Side-chain swaps in a nanobody designed against a SnoaL-like protein

The target was a SnoaL-like domain-containing protein from Sphingomonadaceae, and the sequence used may represent one domain of it.

Target sequence: MTETAVADTLAIQRLKAIYCEGADLLPTDAERAAEVLTSVFTADATADYGAGLLEGREAIVGFLVSQISPVRAWLWHAIHSPLIDVDGDDAEARWTIVAMMRDKGSETIERAYGRYADRLIRTPDGWRIAAMRWIEEARA

Starting nanobody (VHH): QVQLVESGGGLVQAGGSLRLSCAASGFTVSDYFMYWYRQAPGKEREWVAAIWPKSDRTEYADSVKGRFTISRDNAKNTVYLQMNSLKPEDTAVYYCYVYVGKQYWGQGTQVTVSA

Predicted structure:
């Protein structure tokens, strides 16, 4: 692995951590969450959270804010086990995720277990997520 | 400025129907997800329905599937919620919602379903 490939791998891990930090802000600071989440996607990015394909960064951010901020009291992502393959200015990445959440008016913490499968591209401003897919394995 | 104004709420007997309207200004409704939420007295706000930008795709909360229909009229820049087979548990203030750079809520319209 070249030094450039090591640096790219670390940058991509940081990018996904920033995504999770932005998502975790949605219940408590939707405006800041939207800023952070906007910063990690390309303008024409796509995402699939299991309910159909979202096309464009504005649609992705709007969907996340709308589905989470009005109804969740708390959200937290535990991301681990990165598998990252860099090929020039393109990358594919997968993570294992536990998402923990509590709805307003509930005392129960629910858990979703799954994986992200992402495609990333290098832009003049750094790596960005160009496509993202959530693959749920279990829920408790 | 983005503005959402709901109307069409009222008192109705169980089994009846109402159609809510959300007149929008400051943005084009077909370019954004549009949502209905509701809040019953003493309860947290809950999602009811959504309509996708630039398509006829819709989604519903399990409690209203088959009874409620979200739609839009692009010429009037208005979103609707057709509510059929109403039940007392549908009693709530209904809110239109959009995210356009930030969250926007309408003032809400009261729906009361009597037994």
């Amino acid at each position: 692995m070249t030094e450039t490939a090591v640096a790219d791998t670390l940058a991509i891990q940081r990018l996904k951590a920033i995504y999770c930090e932005g998502a975790d802000l949605l219940p408590t600071d939707a405006e800041r969450a939207a800023e952070v989440l906007t910063s990690v996607f390309t303008a024409d990015a796509t995402a699939d959270y299991g309910a159909g394909l979202l096309e464009g960064r504005e649609a992705i951010v709007g969907f996340l804010v709308s589905q989470i901020s009005p109804v969740r009291a708390w959200l937290w992502h535990a991301i681990h086990s990165p598998l990252i393959d860099v090929d020039g200015d393109d990358a594919e990445a997968r993570w294992t995720i536990v998402a923990m959440m509590r709805d307003k008016g509930s005392e129960t913490i629910e858990r979703a277990y799954g994986r992200y499968a992402d495609r990333l591209i290098r832009t003049p401003d750094g790596w960005r997520i160009a496509a993202m897919r959530w693959i749920e394995e279990a829920r408790a | 400025q983005v503005q959402l104004v709901e109307s069409g709420g009222g008192l109705v007997q169980a089994g009846g129907s109402l159609r809510l309207s959300c007149a929008a200004s400051g943005f084009t409704v077909s370019d954004y997800f549009m949502y209905w939420y509701r809040q019953a007295p003493g309860k947290e706000r809950e999602w009811v329905a959504a309509i996708w930008p630039k398509s006829d795709r819709t989604e519903y909360a399990d409690s209203v599937k088959g009874r409620f229909t979200i739609s839009r009229d692009n010429a009037k820049n208005t979103v609707y919620l057709q509510m059929n087979s109403l039940k007392p548990e549908d009693t709530a203030v209904y809110y239109c919602y959009v995210y356009v750079g930030k969250q926007y809520w309408g003032q809400g319209t009261q729906v009361t379903v009597s037994a």

Residues are numbered sequentially along each chain, without an antibody numbering scheme. The site centered on a helical stretch of the target from Glu58 to Gln67, flanked by loops carrying Ala51 to Leu54 and Ser69 to Val71. Helical residues near Ala30 and a loop bearing Lys104 and Gly105 lay alongside.

All structures were predicted, and the effect of each swap was inferred from the modelled interface rather than measured. Each candidate carried one swap in the nanobody and was compared with the template, the best design up to that point.

The first candidate carried Tyr99Ser in CDR3, where the tyrosine lay against target Val61, Gly62 and Val65. The swap was computed to be strongly unfavorable. No reliable binding arrangement emerged, probably because serine is too small to cover the nonpolar helix surface beneath the ring.

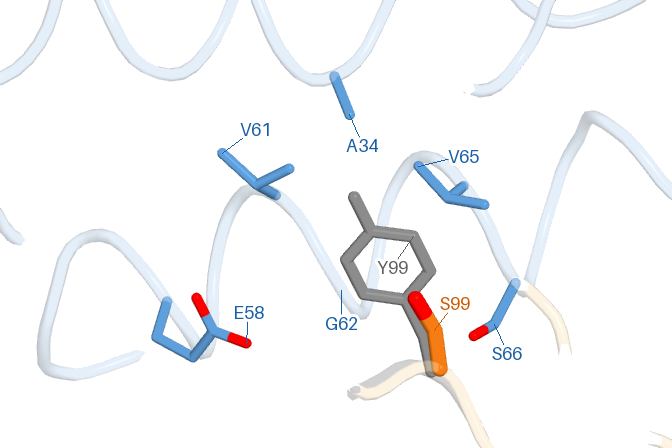
Tyr99Ser overlaid on the template's pose near target Val61, Gly62 and Val65, with the old side chain gray, the new one orange and target residues blue. Here and below, any dashes link polar atoms that lie close in one sampled model; the description keeps to bonds found in a majority of the models.

Tyr99Lys replaced the same ring with a long, positively charged side chain. This too was computed to be highly unfavorable, and the nanobody could not be placed with confidence. Lysine has reach, but its flexible chain presumably could not stand in for a flat ring over target Gly62.

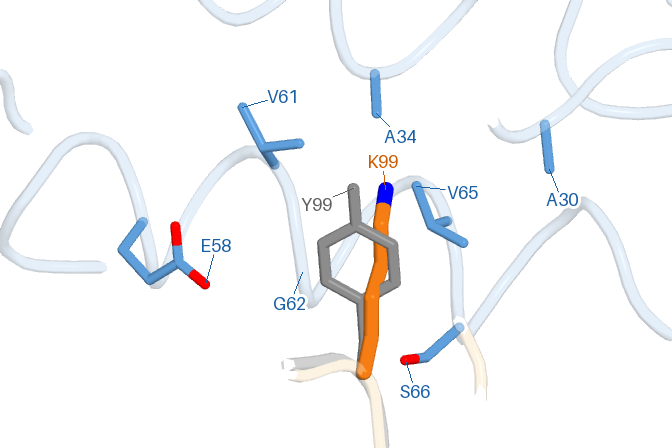
Tyr99Lys overlaid on the template's pose near target Val61, Gly62 and Val65.

In CDR1, Phe33Leu altered a residue that contacted target Leu54, Ala59 and Phe63. The computed effect was favorable, and this candidate became the template. Leucine retained only the contact with Phe63, so the gain did not come from touching more of the target. A smaller side chain that was still hydrophobic may have let the surfaces settle together more easily.

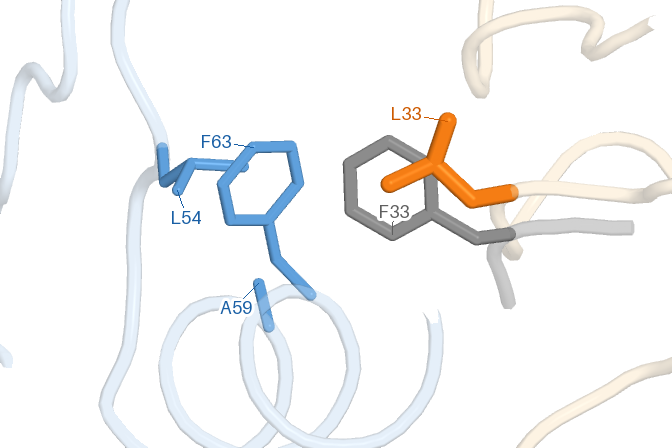
Phe33Leu with target Leu54, Ala59 and Phe63.

Gly101Lys added a side chain at a CDR3 position that only grazed target Glu58. It was computed to be very unfavorable. The lysine also made only marginal contact with Glu58, despite their opposite charges. The contacts did not explain the loss, although the loop may need the backbone freedom of glycine.

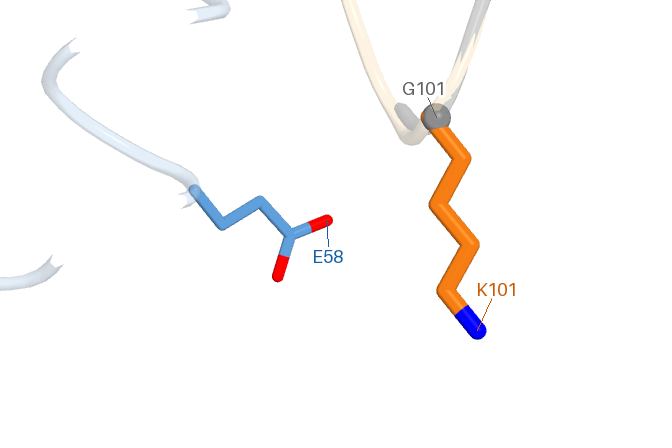
Gly101Lys with target Glu58.

Tyr35Phe removed the hydroxyl from a CDR1 residue resting against target Ser66. Computation showed a strongly unfavorable effect, with no dependable model of the complex. The tyrosine had shown no hydrogen bond to the target, so the cause was unclear. A bulky ring with no polar group may be a poor neighbor for target Ser66 and Gln67.

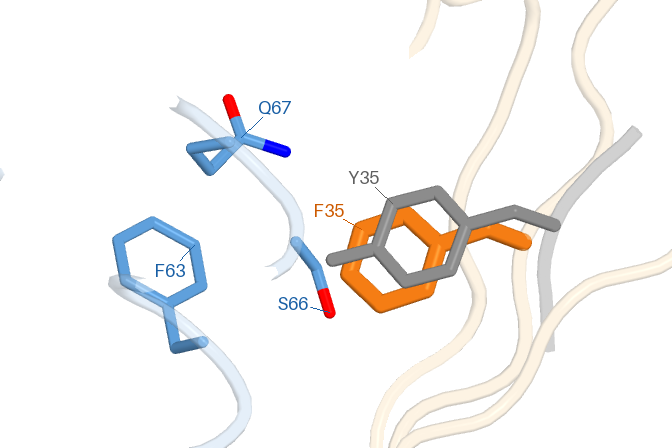
Tyr35Phe with target Phe63, Ser66 and Gln67.

Tyr97Ser shortened a CDR3 residue that hydrogen-bonded to target Ser66 and lay against both Ser66 and Pro70. The swap was computed to be markedly unfavorable, and the docking became uncertain. Serine kept a hydroxyl but probably could neither reach as far nor replace the ring's contact with the proline.

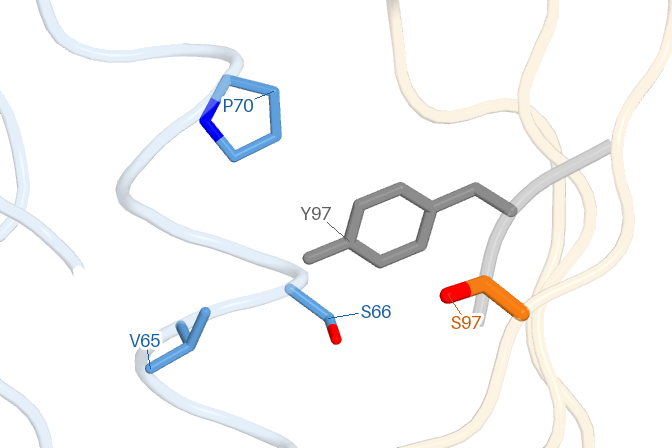
Tyr97Ser with target Val65, Ser66 and Pro70.

Tyr35Pro put a compact, rigid residue in place of the tyrosine beside target Ser66. It was computed to be roughly neutral, and the template was kept. Proline only brushed target Ser66 and Gln67, but nanobody Leu33 now reached Gln67. Nanobody Arg45 gained a hydrogen bond to the backbone of target Pro70, while also approaching the like charge of target Lys104. In the nanobody's CDR3, Tyr97 lost its hydrogen bond to target Ser66 and Tyr99 lost contact with target Val61. These changes may have cancelled out, and the result suggested that position 35 did not need an aromatic ring.

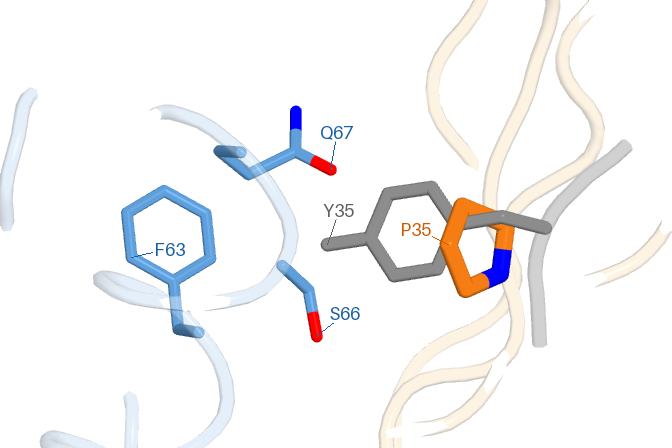
Tyr35Pro with target Phe63, Ser66 and Gln67.

Tyr99Gly removed the side chain covering target Val61, Gly62 and Val65. The computed result was severely unfavorable. No convincing complex was obtained, consistent with a need for broad contact on this face of the helix.

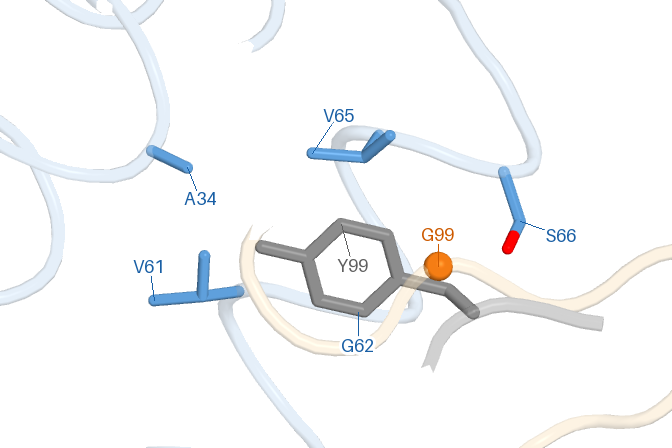
Tyr99Gly with target Val61, Gly62 and Val65.

Tyr97Trp enlarged the ring that met target Ser66 and Pro70 and removed the hydroxyl available to Ser66. This candidate was computed to be far less favorable than the template, and its placement was unreliable. Aromatic character alone seemed insufficient, perhaps because the wider indole did not fit the space.

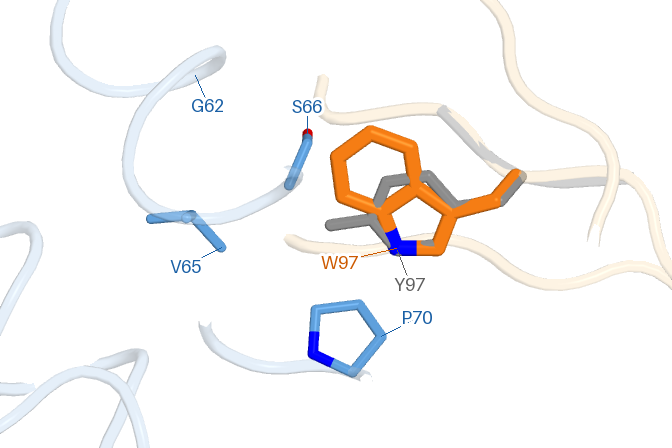
Tyr97Trp overlaid on the template's pose near target Val65, Ser66 and Pro70.

Tyr35Asn exchanged the ring against target Ser66 for a short amide. The swap was computed to be favorable and joined Leu33 in the template. Asparagine formed a hydrogen bond to target Gln67. Elsewhere, nanobody Trp47, Trp52 and Glu59 gained contacts with target Gln67, Phe63 and Ala51, respectively. As with proline, the nanobody gave up the hydrogen bond from Tyr97 to target Ser66 and the contact of Tyr99 with target Val61. Both small residues apparently let the interface shift, and asparagine may have done better because it also offered Gln67 a polar partner.

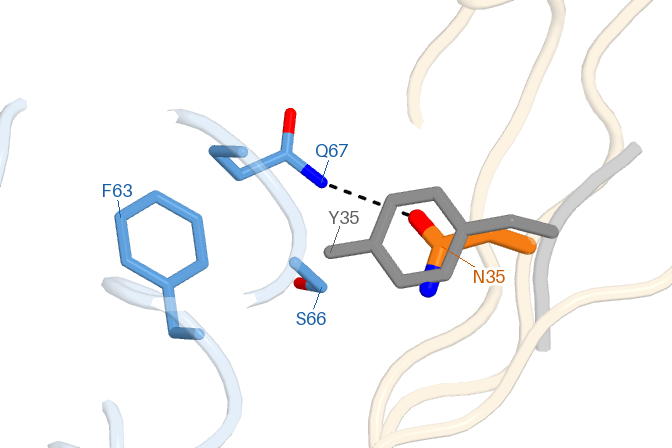
Tyr35Asn with target Phe63, Ser66 and Gln67.

In the updated template, nanobody Tyr99 touched target Gly62 and Val65, and Tyr99Thr replaced it with a small, branched residue. The effect was computed to be strongly unfavorable, with no well-defined position for the nanobody. Threonine's methyl group was probably too little to make up for the ring.

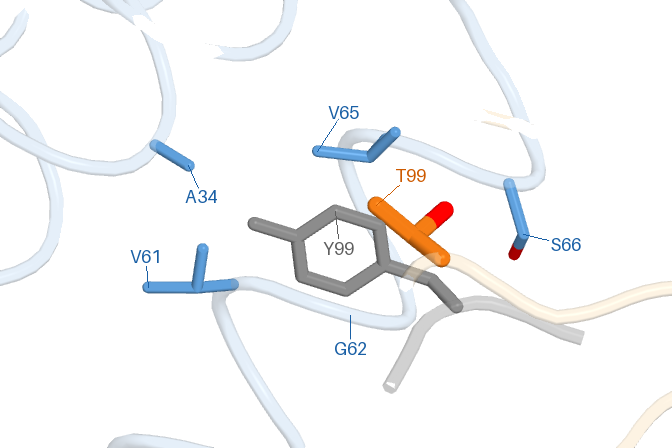
Tyr99Thr with target Val61, Gly62 and Val65.

Gln103Arg introduced a longer, charged side chain at a CDR3 position in contact with target Val65. It was computed to be unfavorable by a wide margin. Arginine kept that contact and reached target Ala30, while nanobody Tyr99 gained target Ala34 and Val61. However, nanobody Tyr32 lost a hydrogen bond to target Glu58, and the framework residues Tyr37 and Glu44 lost touch with target Val71 and Gly105, respectively. The nanobody may have tilted toward Ala30 at the expense of more useful contacts.

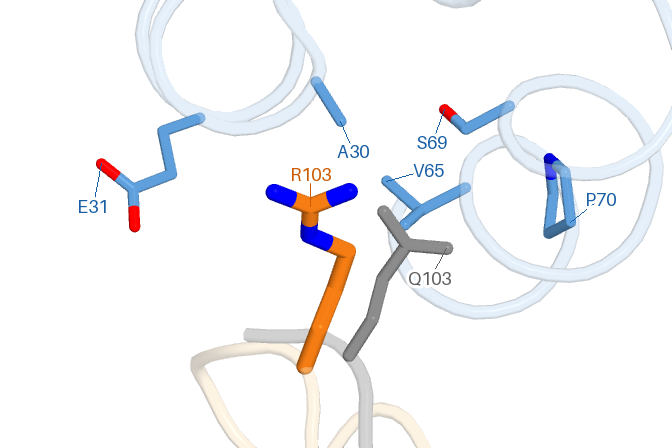
Gln103Arg with target Ala30, Glu31 and Val65.

Tyr97Trp was tested again with Asn35 present, where the tyrosine still lay against target Ser66 and Pro70 but no longer hydrogen-bonded to Ser66. The computed outcome was again very unfavorable, and no trustworthy complex resulted. With no such bond left to lose, ring size or shape became the likelier explanation.

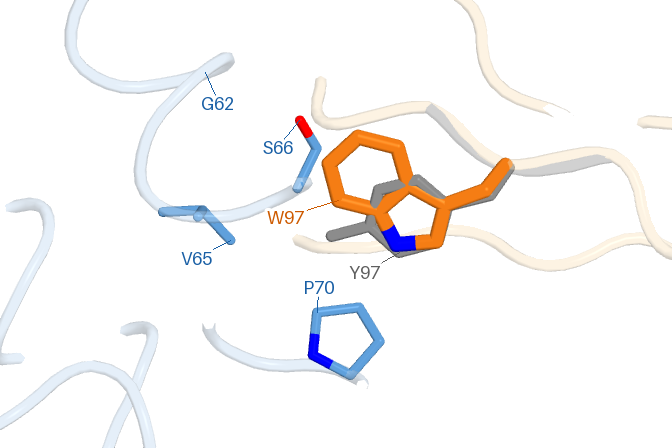
Tyr97Trp overlaid on the Asn35 template's pose near target Val65, Ser66 and Pro70.

Tyr99Gly was also repeated in this template, taking away the ring over target Gly62 and Val65. It was computed to be highly unfavorable and left the binding arrangement unresolved. The contacts gained with Asn35 apparently could not compensate for uncovering this patch.

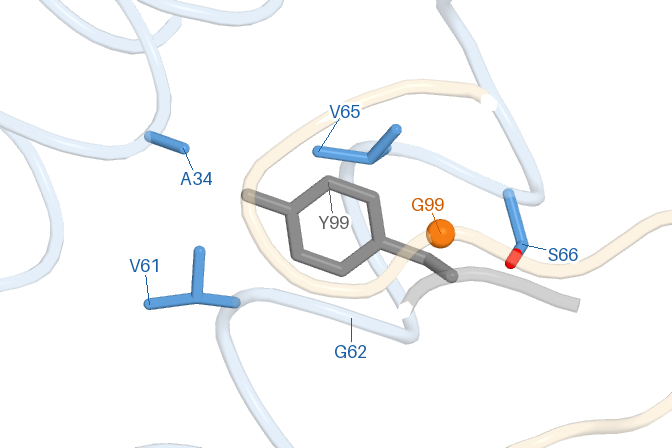
Tyr99Gly in the Asn35 template, with target Val61, Gly62 and Val65.

Tyr97Gly deleted the side chain beside target Ser66 and Pro70. A large unfavorable effect was computed, and the nanobody had no secure placement. Together with the serine and tryptophan results, this suggested a space closely matched to tyrosine.

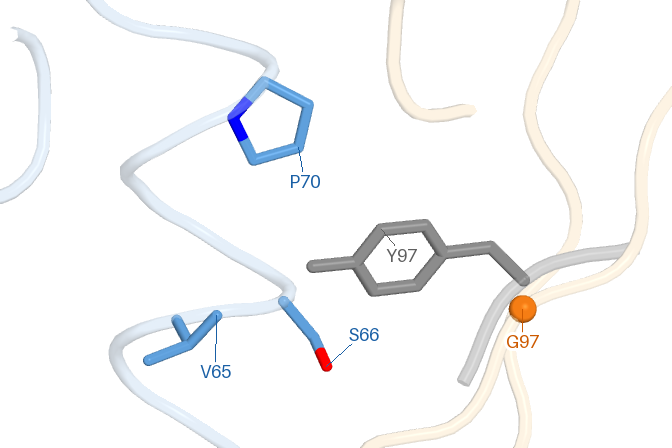
Tyr97Gly with target Val65, Ser66 and Pro70.

Leu33Asn substituted a polar residue of similar size for the leucine against target Phe63. The swap was computed to be unfavorable, though less so than those at positions 97 and 99. Asparagine still touched Phe63 and added a hydrogen bond to target Ser66, and nanobody Tyr99 gained contact with target Ala34. The new bond probably did not repay the cost of burying an amide against a hydrophobic ring.

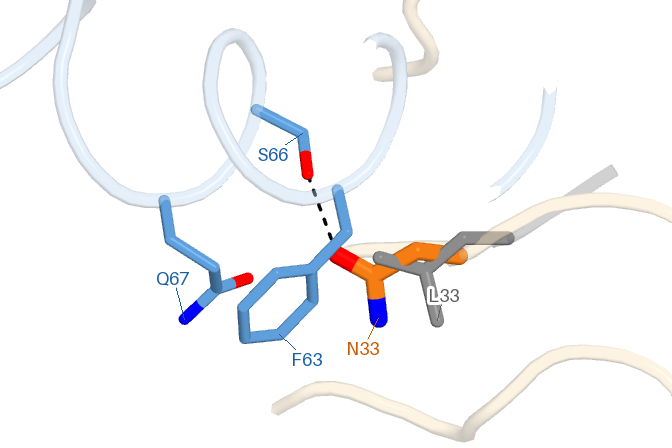
Leu33Asn with target Phe63, Ser66 and Gln67.

In CDR2, Glu59Met replaced an acidic residue that contacted target Ala51. This change was computed to be favorable and was carried into the template. Methionine lay against target Phe63 instead, and nanobody Trp52 extended its contacts to target Gly52 and Leu53. Nanobody Trp47 lost contact with target Gln67, and nanobody Arg57 lost both its contact with target Ala51 and its hydrogen bond to that residue's backbone. Replacing a charge with a flexible, nonpolar chain likely improved the hydrophobic cluster around Phe63 enough to outweigh those losses.

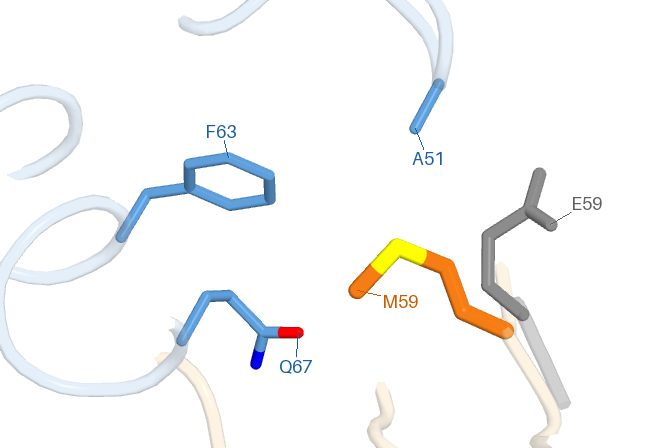
Glu59Met with target Ala51, Phe63 and Gln67.

Asn35Gln lengthened by one methylene the amide that hydrogen-bonded to target Gln67. Computation placed it as strongly unfavorable, and no credible docking was found. Because the functional group was unchanged, the extra length probably crowded the site or misplaced the amide. Among the replacements for tyrosine at this position, only the compact ones had been tolerated.

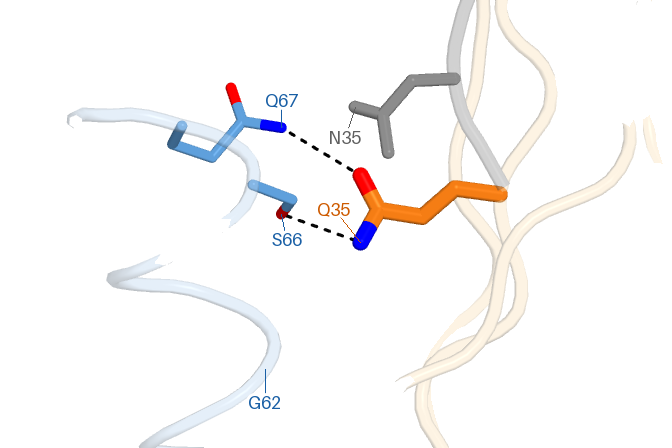
Asn35Gln with target Gly62, Ser66 and Gln67.

The best design overall combined Phe33Leu, Tyr35Asn and Glu59Met. It was computed to be far more favorable than the starting nanobody, and its interface was predicted with confidence.

Final nanobody: QVQLVESGGGLVQAGGSLRLSCAASGFTVSDYLMNWYRQAPGKEREWVAAIWPKSDRTMYADSVKGRFTISRDNAKNTVYLQMNSLKPEDTAVYYCYVYVGKQYWGQGTQVTVSA

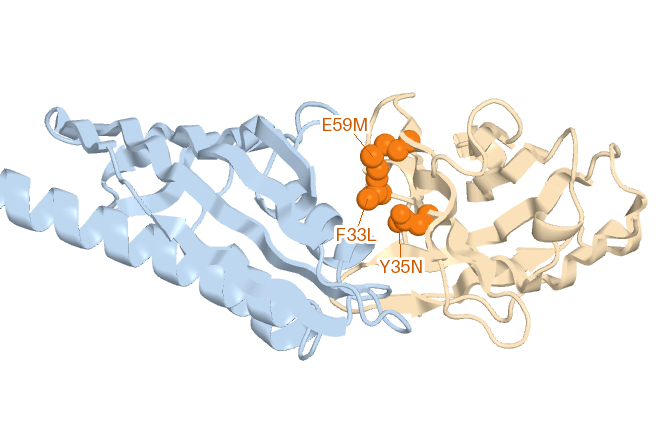
The whole final complex, with the target pale blue, the nanobody pale orange and the side chains changed by Phe33Leu, Tyr35Asn and Glu59Met as orange spheres.

The predictions favored a binder that covers the target's helix with tyrosine at positions 97 and 99, the former against target Ser66 and Pro70 and the latter over target Gly62 and Val65. Every replacement tried at either position was strongly unfavorable, although phenylalanine was not tested there. Around target Phe63, they favored nonpolar side chains of moderate size, with leucine at nanobody position 33 and methionine at 59, alongside Trp52. At position 35 they favored a short amide able to hydrogen-bond to target Gln67.

Other modelled contacts came from nanobody residues that were never varied, so their side-chain preferences remained unknown. Tyr32 hydrogen-bonded to target Glu58, and Arg57 touched target Gly52. In the framework, Tyr37 hydrogen-bonded to the backbone of target Ser66 and met Pro70 and Val71, Trp105 lay against target Pro70, and Glu44 contacted target Lys104 and Gly105.

The predictions argued against small residues at nanobody positions 97 and 99, tryptophan at 97, asparagine at 33, and phenylalanine or glutamine at 35. They also disfavored each positive charge introduced into CDR3, at positions 99, 101 and 103, where tyrosine, glycine and glutamine were best retained. Overall, they favored side chains matched in size and polarity to the local target surface over those that merely added a contact or a hydrogen bond.